Designing a minibinder against an integral membrane protein from leotiomyceta

Target sequence (possibly one domain of the protein): MSQAHPFFHNTSLALSVFPLLFGVNAMFRPTAHLQALGFPLHDEPTAKKLNLALMRIWSVRNLSVGFLLALIWNTGDERLMAKGLGAGVAMSLTDGFVSRLLTGGGETQHWIFPPVVAVVMAGLYGWFD

Starting binder: NEMIRFLKAEIKILKEFIEIAKEVREKNAGSSEGIRELIEFILEVFESDKEFFEELLEEELAQ

In silico complex, binder last:
Amino acid sequence: MSQAHPFFHNTSLALSVFPLLFGVNAMFRPTAHLQALGFPLHDEPTAKKLNLALMRIWSVRNLSVGFLLALIWNTGDERLMAKGLGAGVAMSLTDGFVSRLLTGGGETQHWIFPPVVAVVMAGLYGWFD
Amino acid sequence: NEMIRFLKAEIKILKEFIEIAKEVREKNAGSSEGIRELIEFILEVFESDKEFFEELLEEELAQ
């Protein structure tokens, strides 16, 4: 009997909290979230309005990812969970790369998660059995 | 050119999420109306975002 899979399965649920928190933060504090990502605050009103609108769209995407991961957890399908986490980390890395290109910084927050997620994915695939 | 790579990556990731969400929908066919509606909303978000990035990609490739 493998004890490792329930641990990694439940850890995946805990990880799903982060997209939810990021989505809520971006929804209600879009200016602060833009600054945390390293995006400059624009003085020009049209650019500022566009940036805030894009942050709200990003918020809804993150909420959807968080809810999807929680729903996967409820199915008990560990391979599907690993696929969801993999897609989530790929999205985080892509967002970090864009932040670096556009601002010259801000990607550091996106690099902290991938090693943790990679270990959980390996566990879900049974590498530690 | 960096923008094109970004747009392609986002579209590919969104396609993966859509496939995952469709599997979740199948596994929840017998679930409550609230859960099924949530899954449909999630699919709508991912499809809408994918279409948005596809339109941007077409615009970038046309330049």

None of these binders has been made or tested, and every structure and outcome is a computed prediction.

Q: Does E2A help or hurt the starting binder, our first reference?

A: Neither, by prediction. Glu2, in the binder's first helix, only grazes target Phe97, and alanine makes no lasting contact, so there seems little to lose. The reference stays.

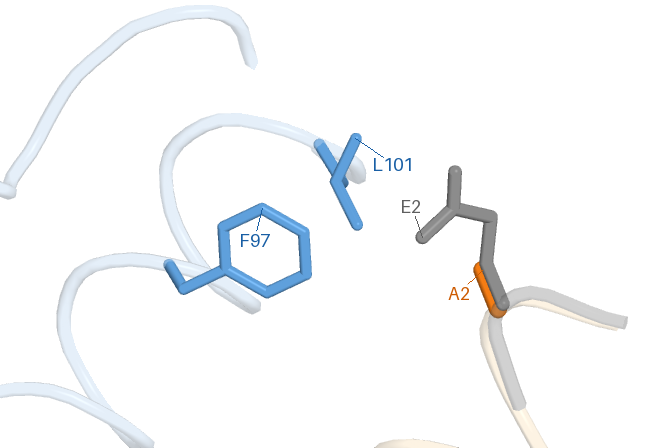
E2A beside target Phe97 and Leu101, with the old side chain gray, the new one orange and target residues blue. Throughout, dashed lines are the polar contacts of just the one model drawn; a bond that most other predictions lack is treated as absent in the text.

Q: Would F6M and E23D together strengthen the binder's grip?

A: No, predicted binding stays roughly where it was. Binder Phe6 rests against target Thr94 and Val98, while methionine keeps only Val98. Further along the first helix, the shorter Asp23 meets target Leu80 as Glu23 does. Neither edit is kept.

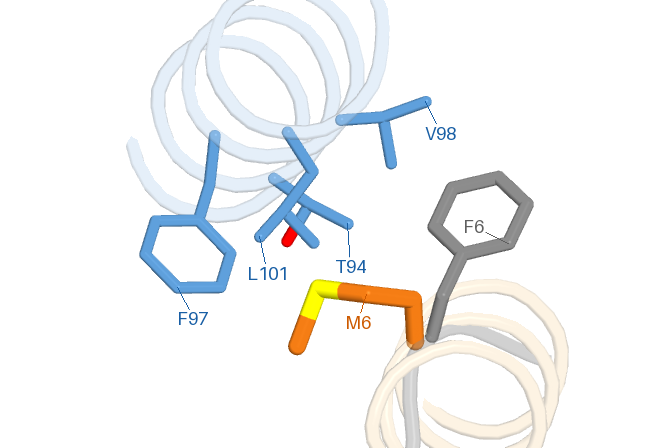
F6M with target Thr94, Phe97, Val98 and Leu101.

Q: Does I20K undermine the reference's hold on the target?

A: Yes, severely, in the prediction. Binder Ile20, in the first helix, nestles among target Leu68, Ile72, Leu80 and Lys83. With lysine, no reliable bound arrangement emerges. A positive charge probably sits poorly in this largely greasy patch, next to the target's own lysine.

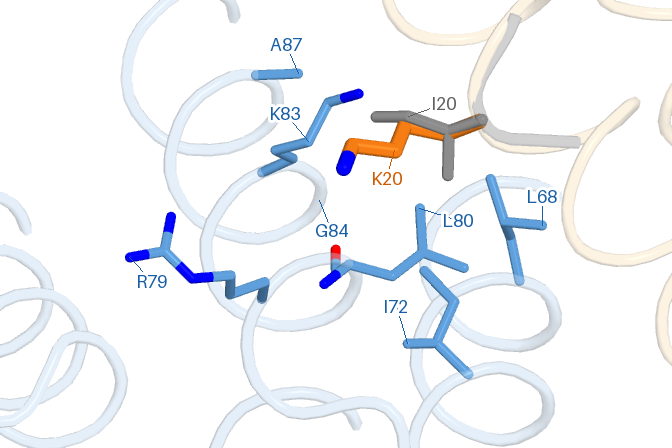
I20K laid onto the earlier design's pose, near target Leu68, Ile72, Leu80 and Lys83.

Q: Is the F6I design a stronger binder?

A: No, it is expected to bind about as well. Isoleucine keeps target Val98 and trades Thr94 for Leu101. Binder position 6 appears to accept various hydrophobic shapes, and Phe6 stays.

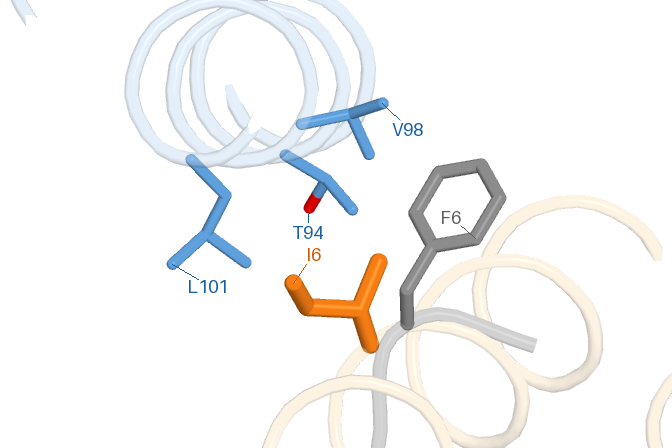
F6I with target Thr94, Val98 and Leu101.

Q: Is it fair to say that V45L outperforms the reference?

A: No, it is predicted to underperform. Val45, in the binder's second helix, lies against target Val60 and Ser64, whereas leucine meets only Val60. The compact valine seems to fit this spot more closely, and it stays.

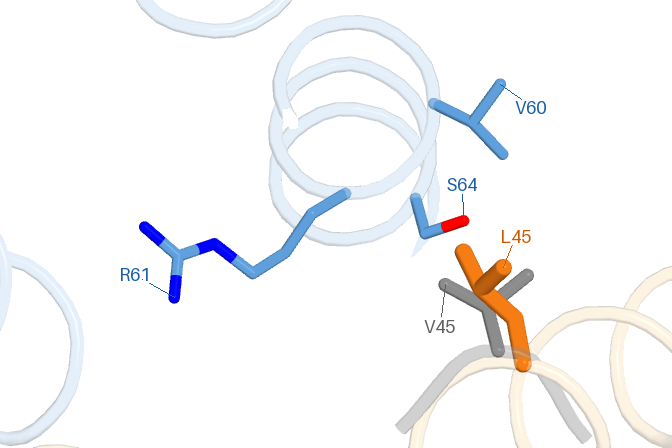
V45L with target Val60, Arg61 and Ser64.

Q: Does E10Y help or hurt?

A: It helps, by prediction. Glu10, in the binder's first helix, forms a salt bridge with target Arg61 and touches Thr94, but it also sits near the like charge of Asp95. Tyrosine gives up the bridge, lies against Thr94, Asp95 and Val98, and hydrogen bonds to Asp95. Binder Phe6 also gains target Phe97 and Leu101, and binder Leu14 gains Met91. Replacing repulsion with a hydrogen bond and broader packing plausibly outweighs the lost bridge. This design becomes the reference.

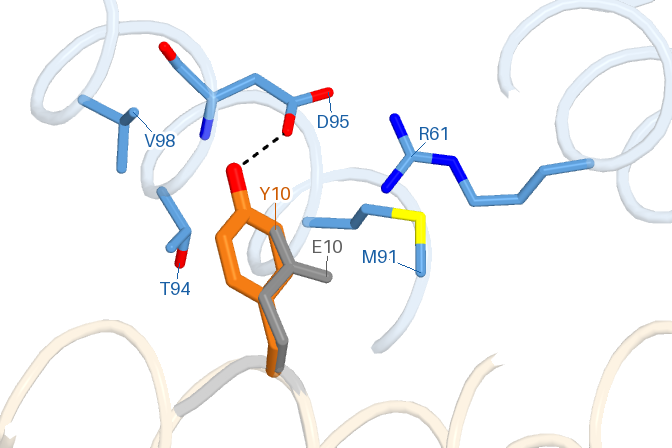
E10Y with target Arg61, Thr94, Asp95 and Val98.

Q: Would V24Q and V45F together tighten the grip?

A: No, the modelled grip is far weaker, with no dependable pose. In the reference, binder Val24 touches target Leu68 and Ile72, and binder Val45 touches Val60 and Ser64. Glutamine brings a polar group to a greasy surface, and phenylalanine adds bulk where leucine already fares worse. Either could be responsible, and both are dropped.

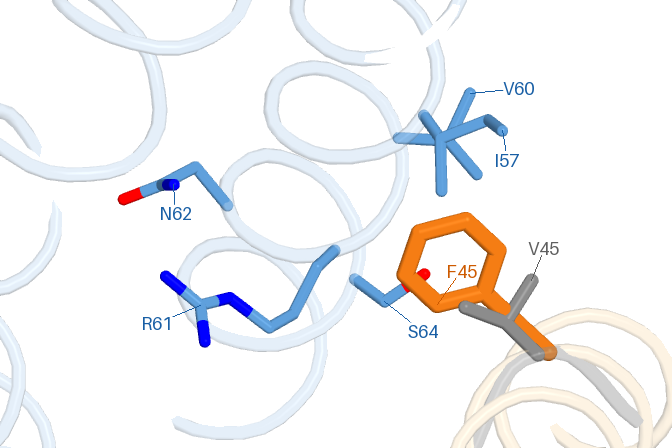
V45F laid onto the earlier design's pose, near target Val60, Arg61 and Ser64.

Q: Does I20E undermine what the reference does well?

A: Yes, predicted binding falls sharply. Binder Ile20 packs against target Ile72, Leu80 and Lys83, and glutamate leaves no trustworthy pose, even with Lys83 as a possible partner. Since both charges fare badly, the loss of hydrophobic packing is the likelier cause.

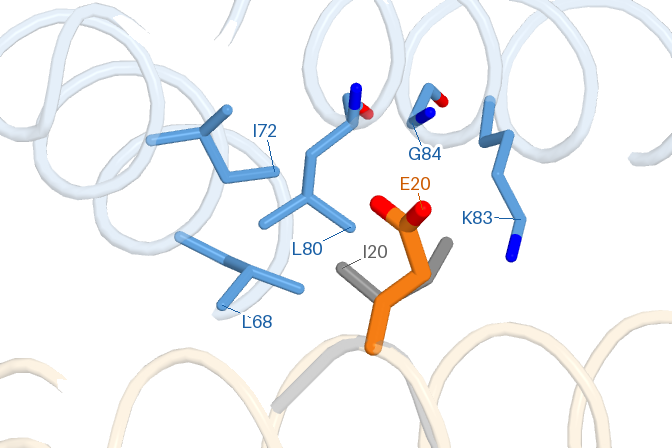
I20E laid onto the earlier design's pose, near target Ile72, Leu80 and Lys83.

Q: Is the design with Y10L and I39G a stronger binder?

A: No, it is predicted to be much weaker. Binder Leu10 loses tyrosine's packing and hydrogen bond and only brushes target Arg61. Gly39, in the second helix, skims target Leu71 as isoleucine does, though glycine can destabilize a helix. Binder Leu14, Phe17 and Ala21 lose contacts too, while Ile20 gains target Leu68 and binder Asn28 hydrogen bonds to target Asn74. The two edits' effects cannot be separated, and neither is kept.

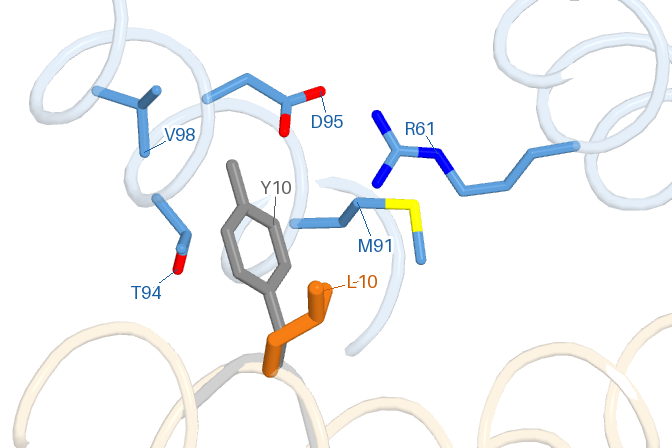
Y10L with target Arg61, Thr94, Asp95 and Val98.

Q: Can we say that I20G outperforms the reference?

A: No, its predicted binding is far poorer. Glycine removes the side chain that meets target Ile72, Leu80 and Lys83, and no convincing pose remains. No charge is added here, which again suggests that the binder needs isoleucine's hydrophobic bulk, although a looser helix may contribute.

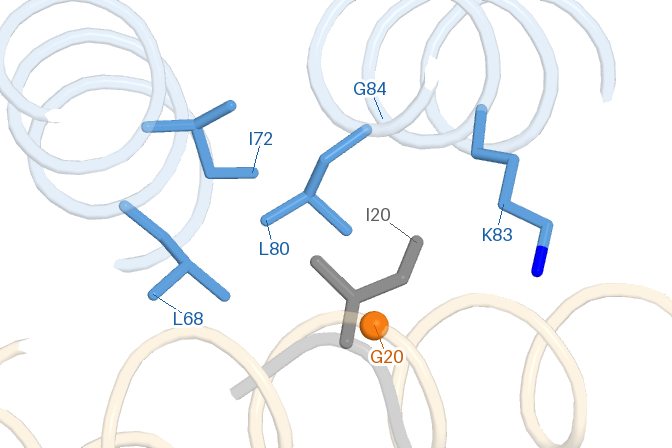
I20G with target Leu68, Ile72, Leu80 and Lys83.

Q: Does I13L help or hurt?

A: It hurts predicted binding. At position 13 in the binder's first helix, both side chains contact target Ala90 and Met91. With leucine, however, binder Phe6 loses target Phe97 and Leu101, and binder Tyr10 loses Val98. The different branching may shift how the helix sits. Ile13 stays.

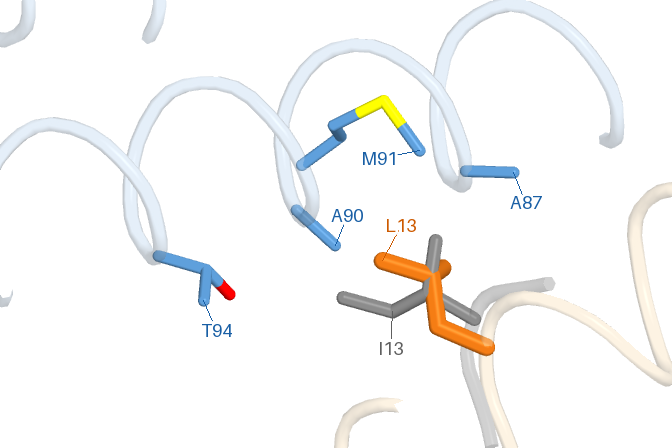
I13L with target Ala87, Ala90, Met91 and Thr94.

Q: Would Y10P strengthen the binder's hold?

A: No, it weakens the modelled hold. Proline only grazes target Thr94, giving up tyrosine's packing and its hydrogen bond to Asp95. Lacking a backbone NH, it may also distort the binder's helix. Tyr10 stays.

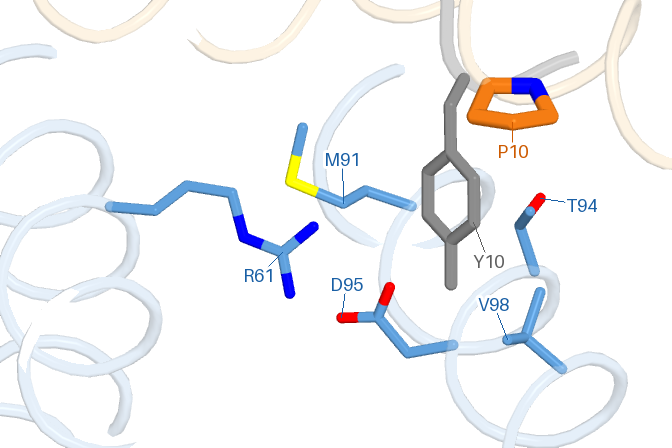
Y10P with target Thr94, Asp95 and Val98.

Q: Does I13F undermine the reference's fit?

A: Yes, the predicted loss is large. Phenylalanine still meets target Ala90 and Met91, but binder Tyr10 loses target Val98 and binder Phe17 loses Leu68, while binder Ile39 gains Leu71. As with leucine, neighbouring contacts suffer, suggesting that this site is particular about shape. The edit is dropped.

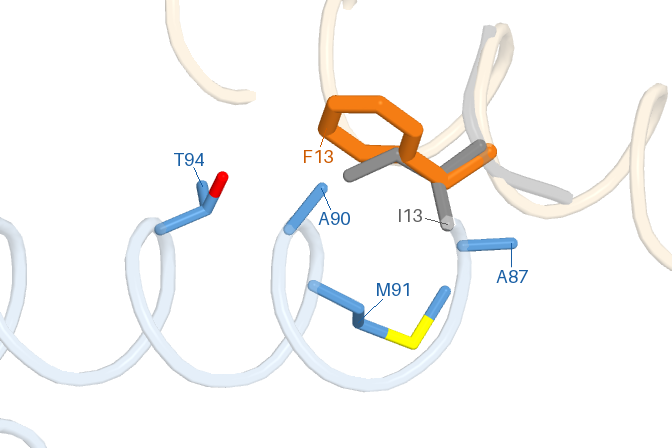
I13F with target Ala87, Ala90, Met91 and Thr94.

Q: Is the design with E2P and K15R a stronger binder?

A: Yes, it is predicted to be stronger. Both edits lie in the binder's first helix. Glu2 only brushes target Leu101, and Pro2, Lys15 and Arg15 make no persistent contact, so the contacts do not explain the gain. Proline often suits the start of a helix, but neither edit can be credited alone. Both enter the new reference.

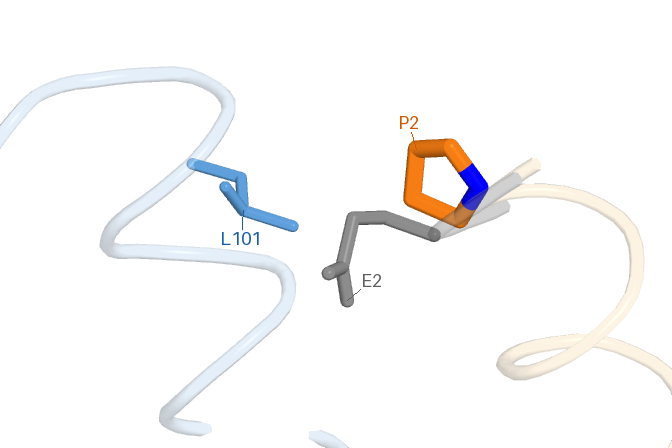
E2P near target Leu101.

Q: Is it accurate to say that F17L outperforms the reference?

A: No, predicted performance is on par. Phe17, in the binder's first helix, spans target Val65, Leu68, Ala87, Gly88 and Met91, while leucine keeps only Ala87. Gains elsewhere may compensate: binder Tyr10 reaches target Met91, binder Val24 meets Ile72, and binder Glu23 forms a salt bridge with Arg79. Phe17 stays.

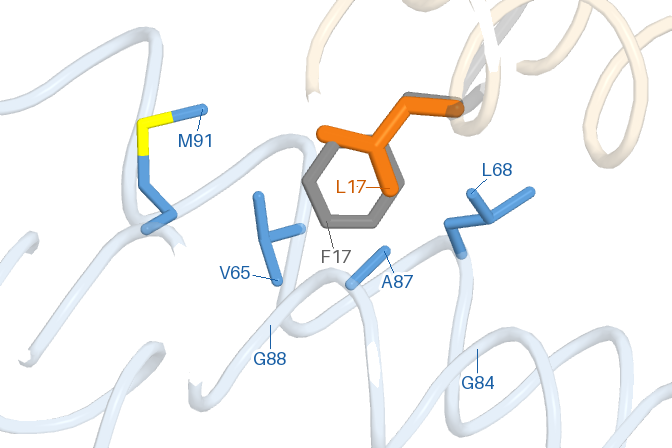
F17L with target Val65, Leu68, Ala87, Gly88 and Met91.

Q: Does E23Q help or hurt?

A: Neither, in the prediction. Glutamine keeps binder Glu23's contact with target Leu80 and removes a like charge near target Asp77. That repulsion apparently costs little, and the reference stays.

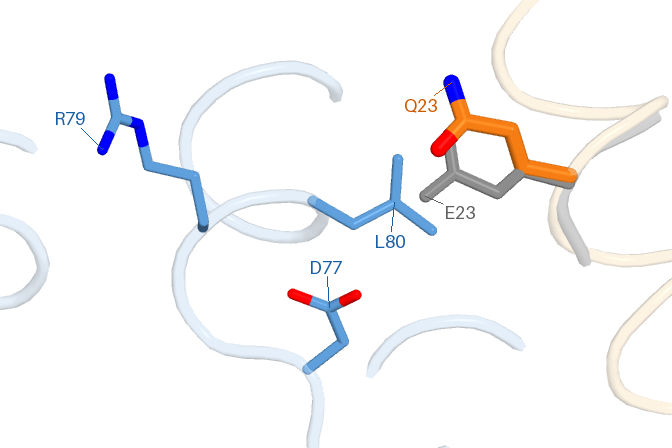
E23Q with target Asp77, Arg79 and Leu80.

Q: Would M3V strengthen the grip?

A: No, computed binding is about the same. Neither methionine nor valine holds on to the target from this early position in the binder's first helix. Met3 stays.

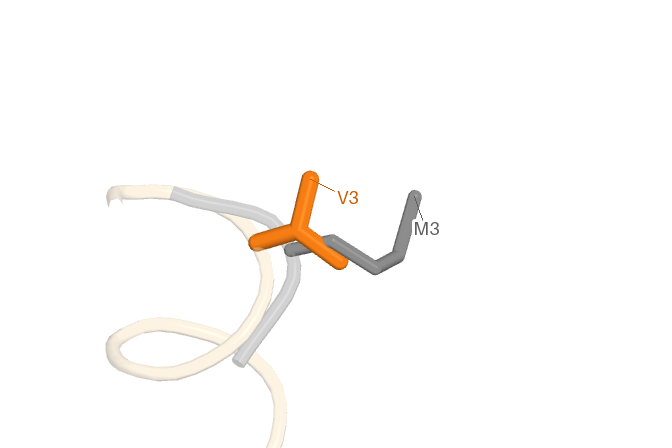
M3V, with no target residue close enough to draw.

Q: Does N1S undermine the reference?

A: No, it is expected to keep pace. The edit swaps small polar residues in the loop that begins the binder, and neither settles against the target. Asn1 stays.

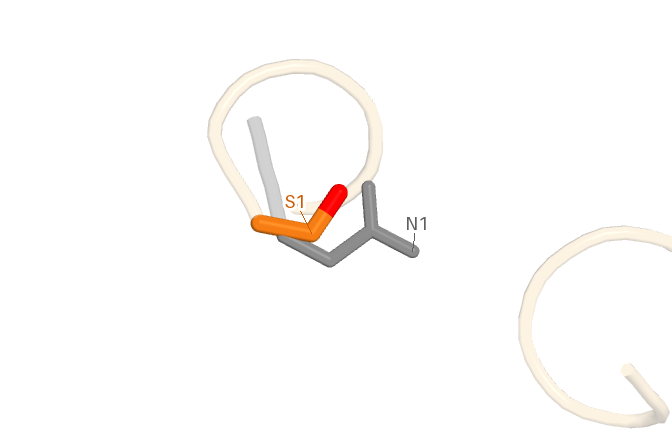
N1S, with no target residue near enough to show.

Q: Is the Y10E design a stronger binder?

A: No, it is predicted to be weaker. Glutamate restores the salt bridge to target Arg61, but loses Val98 and exchanges the hydrogen bond to Asp95 for repulsion. Binder Leu14 loses target Met91 and binder Phe17 loses Gly88. A salt bridge from binder Glu23 to target Arg79 and contact between binder Val24 and target Ile72 evidently do not compensate. Tyrosine's advantage holds with Pro2 and Arg15 present, so it stays.

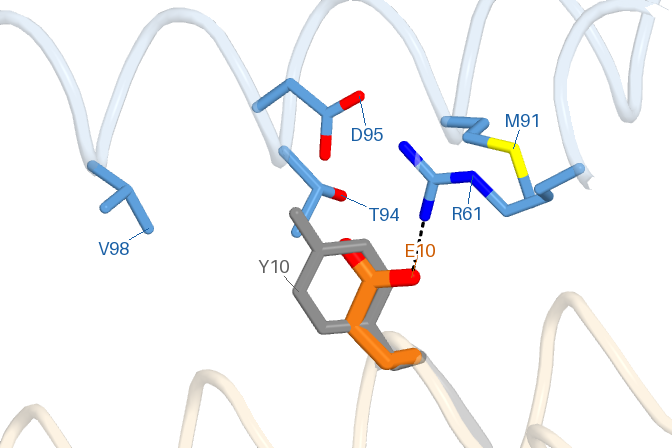
Y10E with target Arg61, Thr94, Asp95 and Val98.

The best design overall carries E2P, E10Y and K15R. It is predicted to bind far better than the start, with a confidently modelled interface.

Final binder: NPMIRFLKAYIKILREFIEIAKEVREKNAGSSEGIRELIEFILEVFESDKEFFEELLEEELAQ

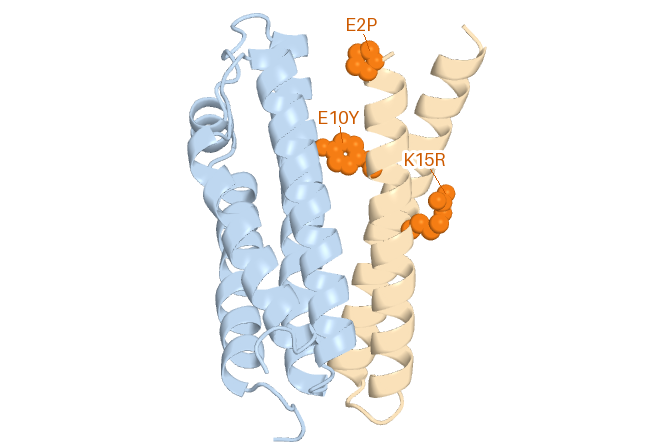
The final complex, with the target pale blue, the binder pale orange and the side chains that differ from the start as orange spheres.

The predictions favor a mostly hydrophobic face spread over both binder helices. On the first, they favor isoleucine at 20 against target Ile72, Leu80 and Lys83, isoleucine at 13 against Ala90 and Met91, and tyrosine at 10, which covers Thr94 and Val98 and hydrogen bonds to Asp95. On the second, they favor compact valine at 45 against Val60 and Ser64. Binder Leu38, Phe41, Ile42 and Phe46 extend that face, and binder Lys27 pairs with target Asp77, though none of these is varied.

Binder positions 6 and 17 tolerate the other hydrophobic residues tried, and 23 accepts glutamine. Pro2 and Arg15 are favored as a pair, for reasons the contacts leave open. The predictions argue against charge or glycine at 20, leucine or phenylalanine at 13, added bulk at 45, and giving up Tyr10, even for a salt bridge.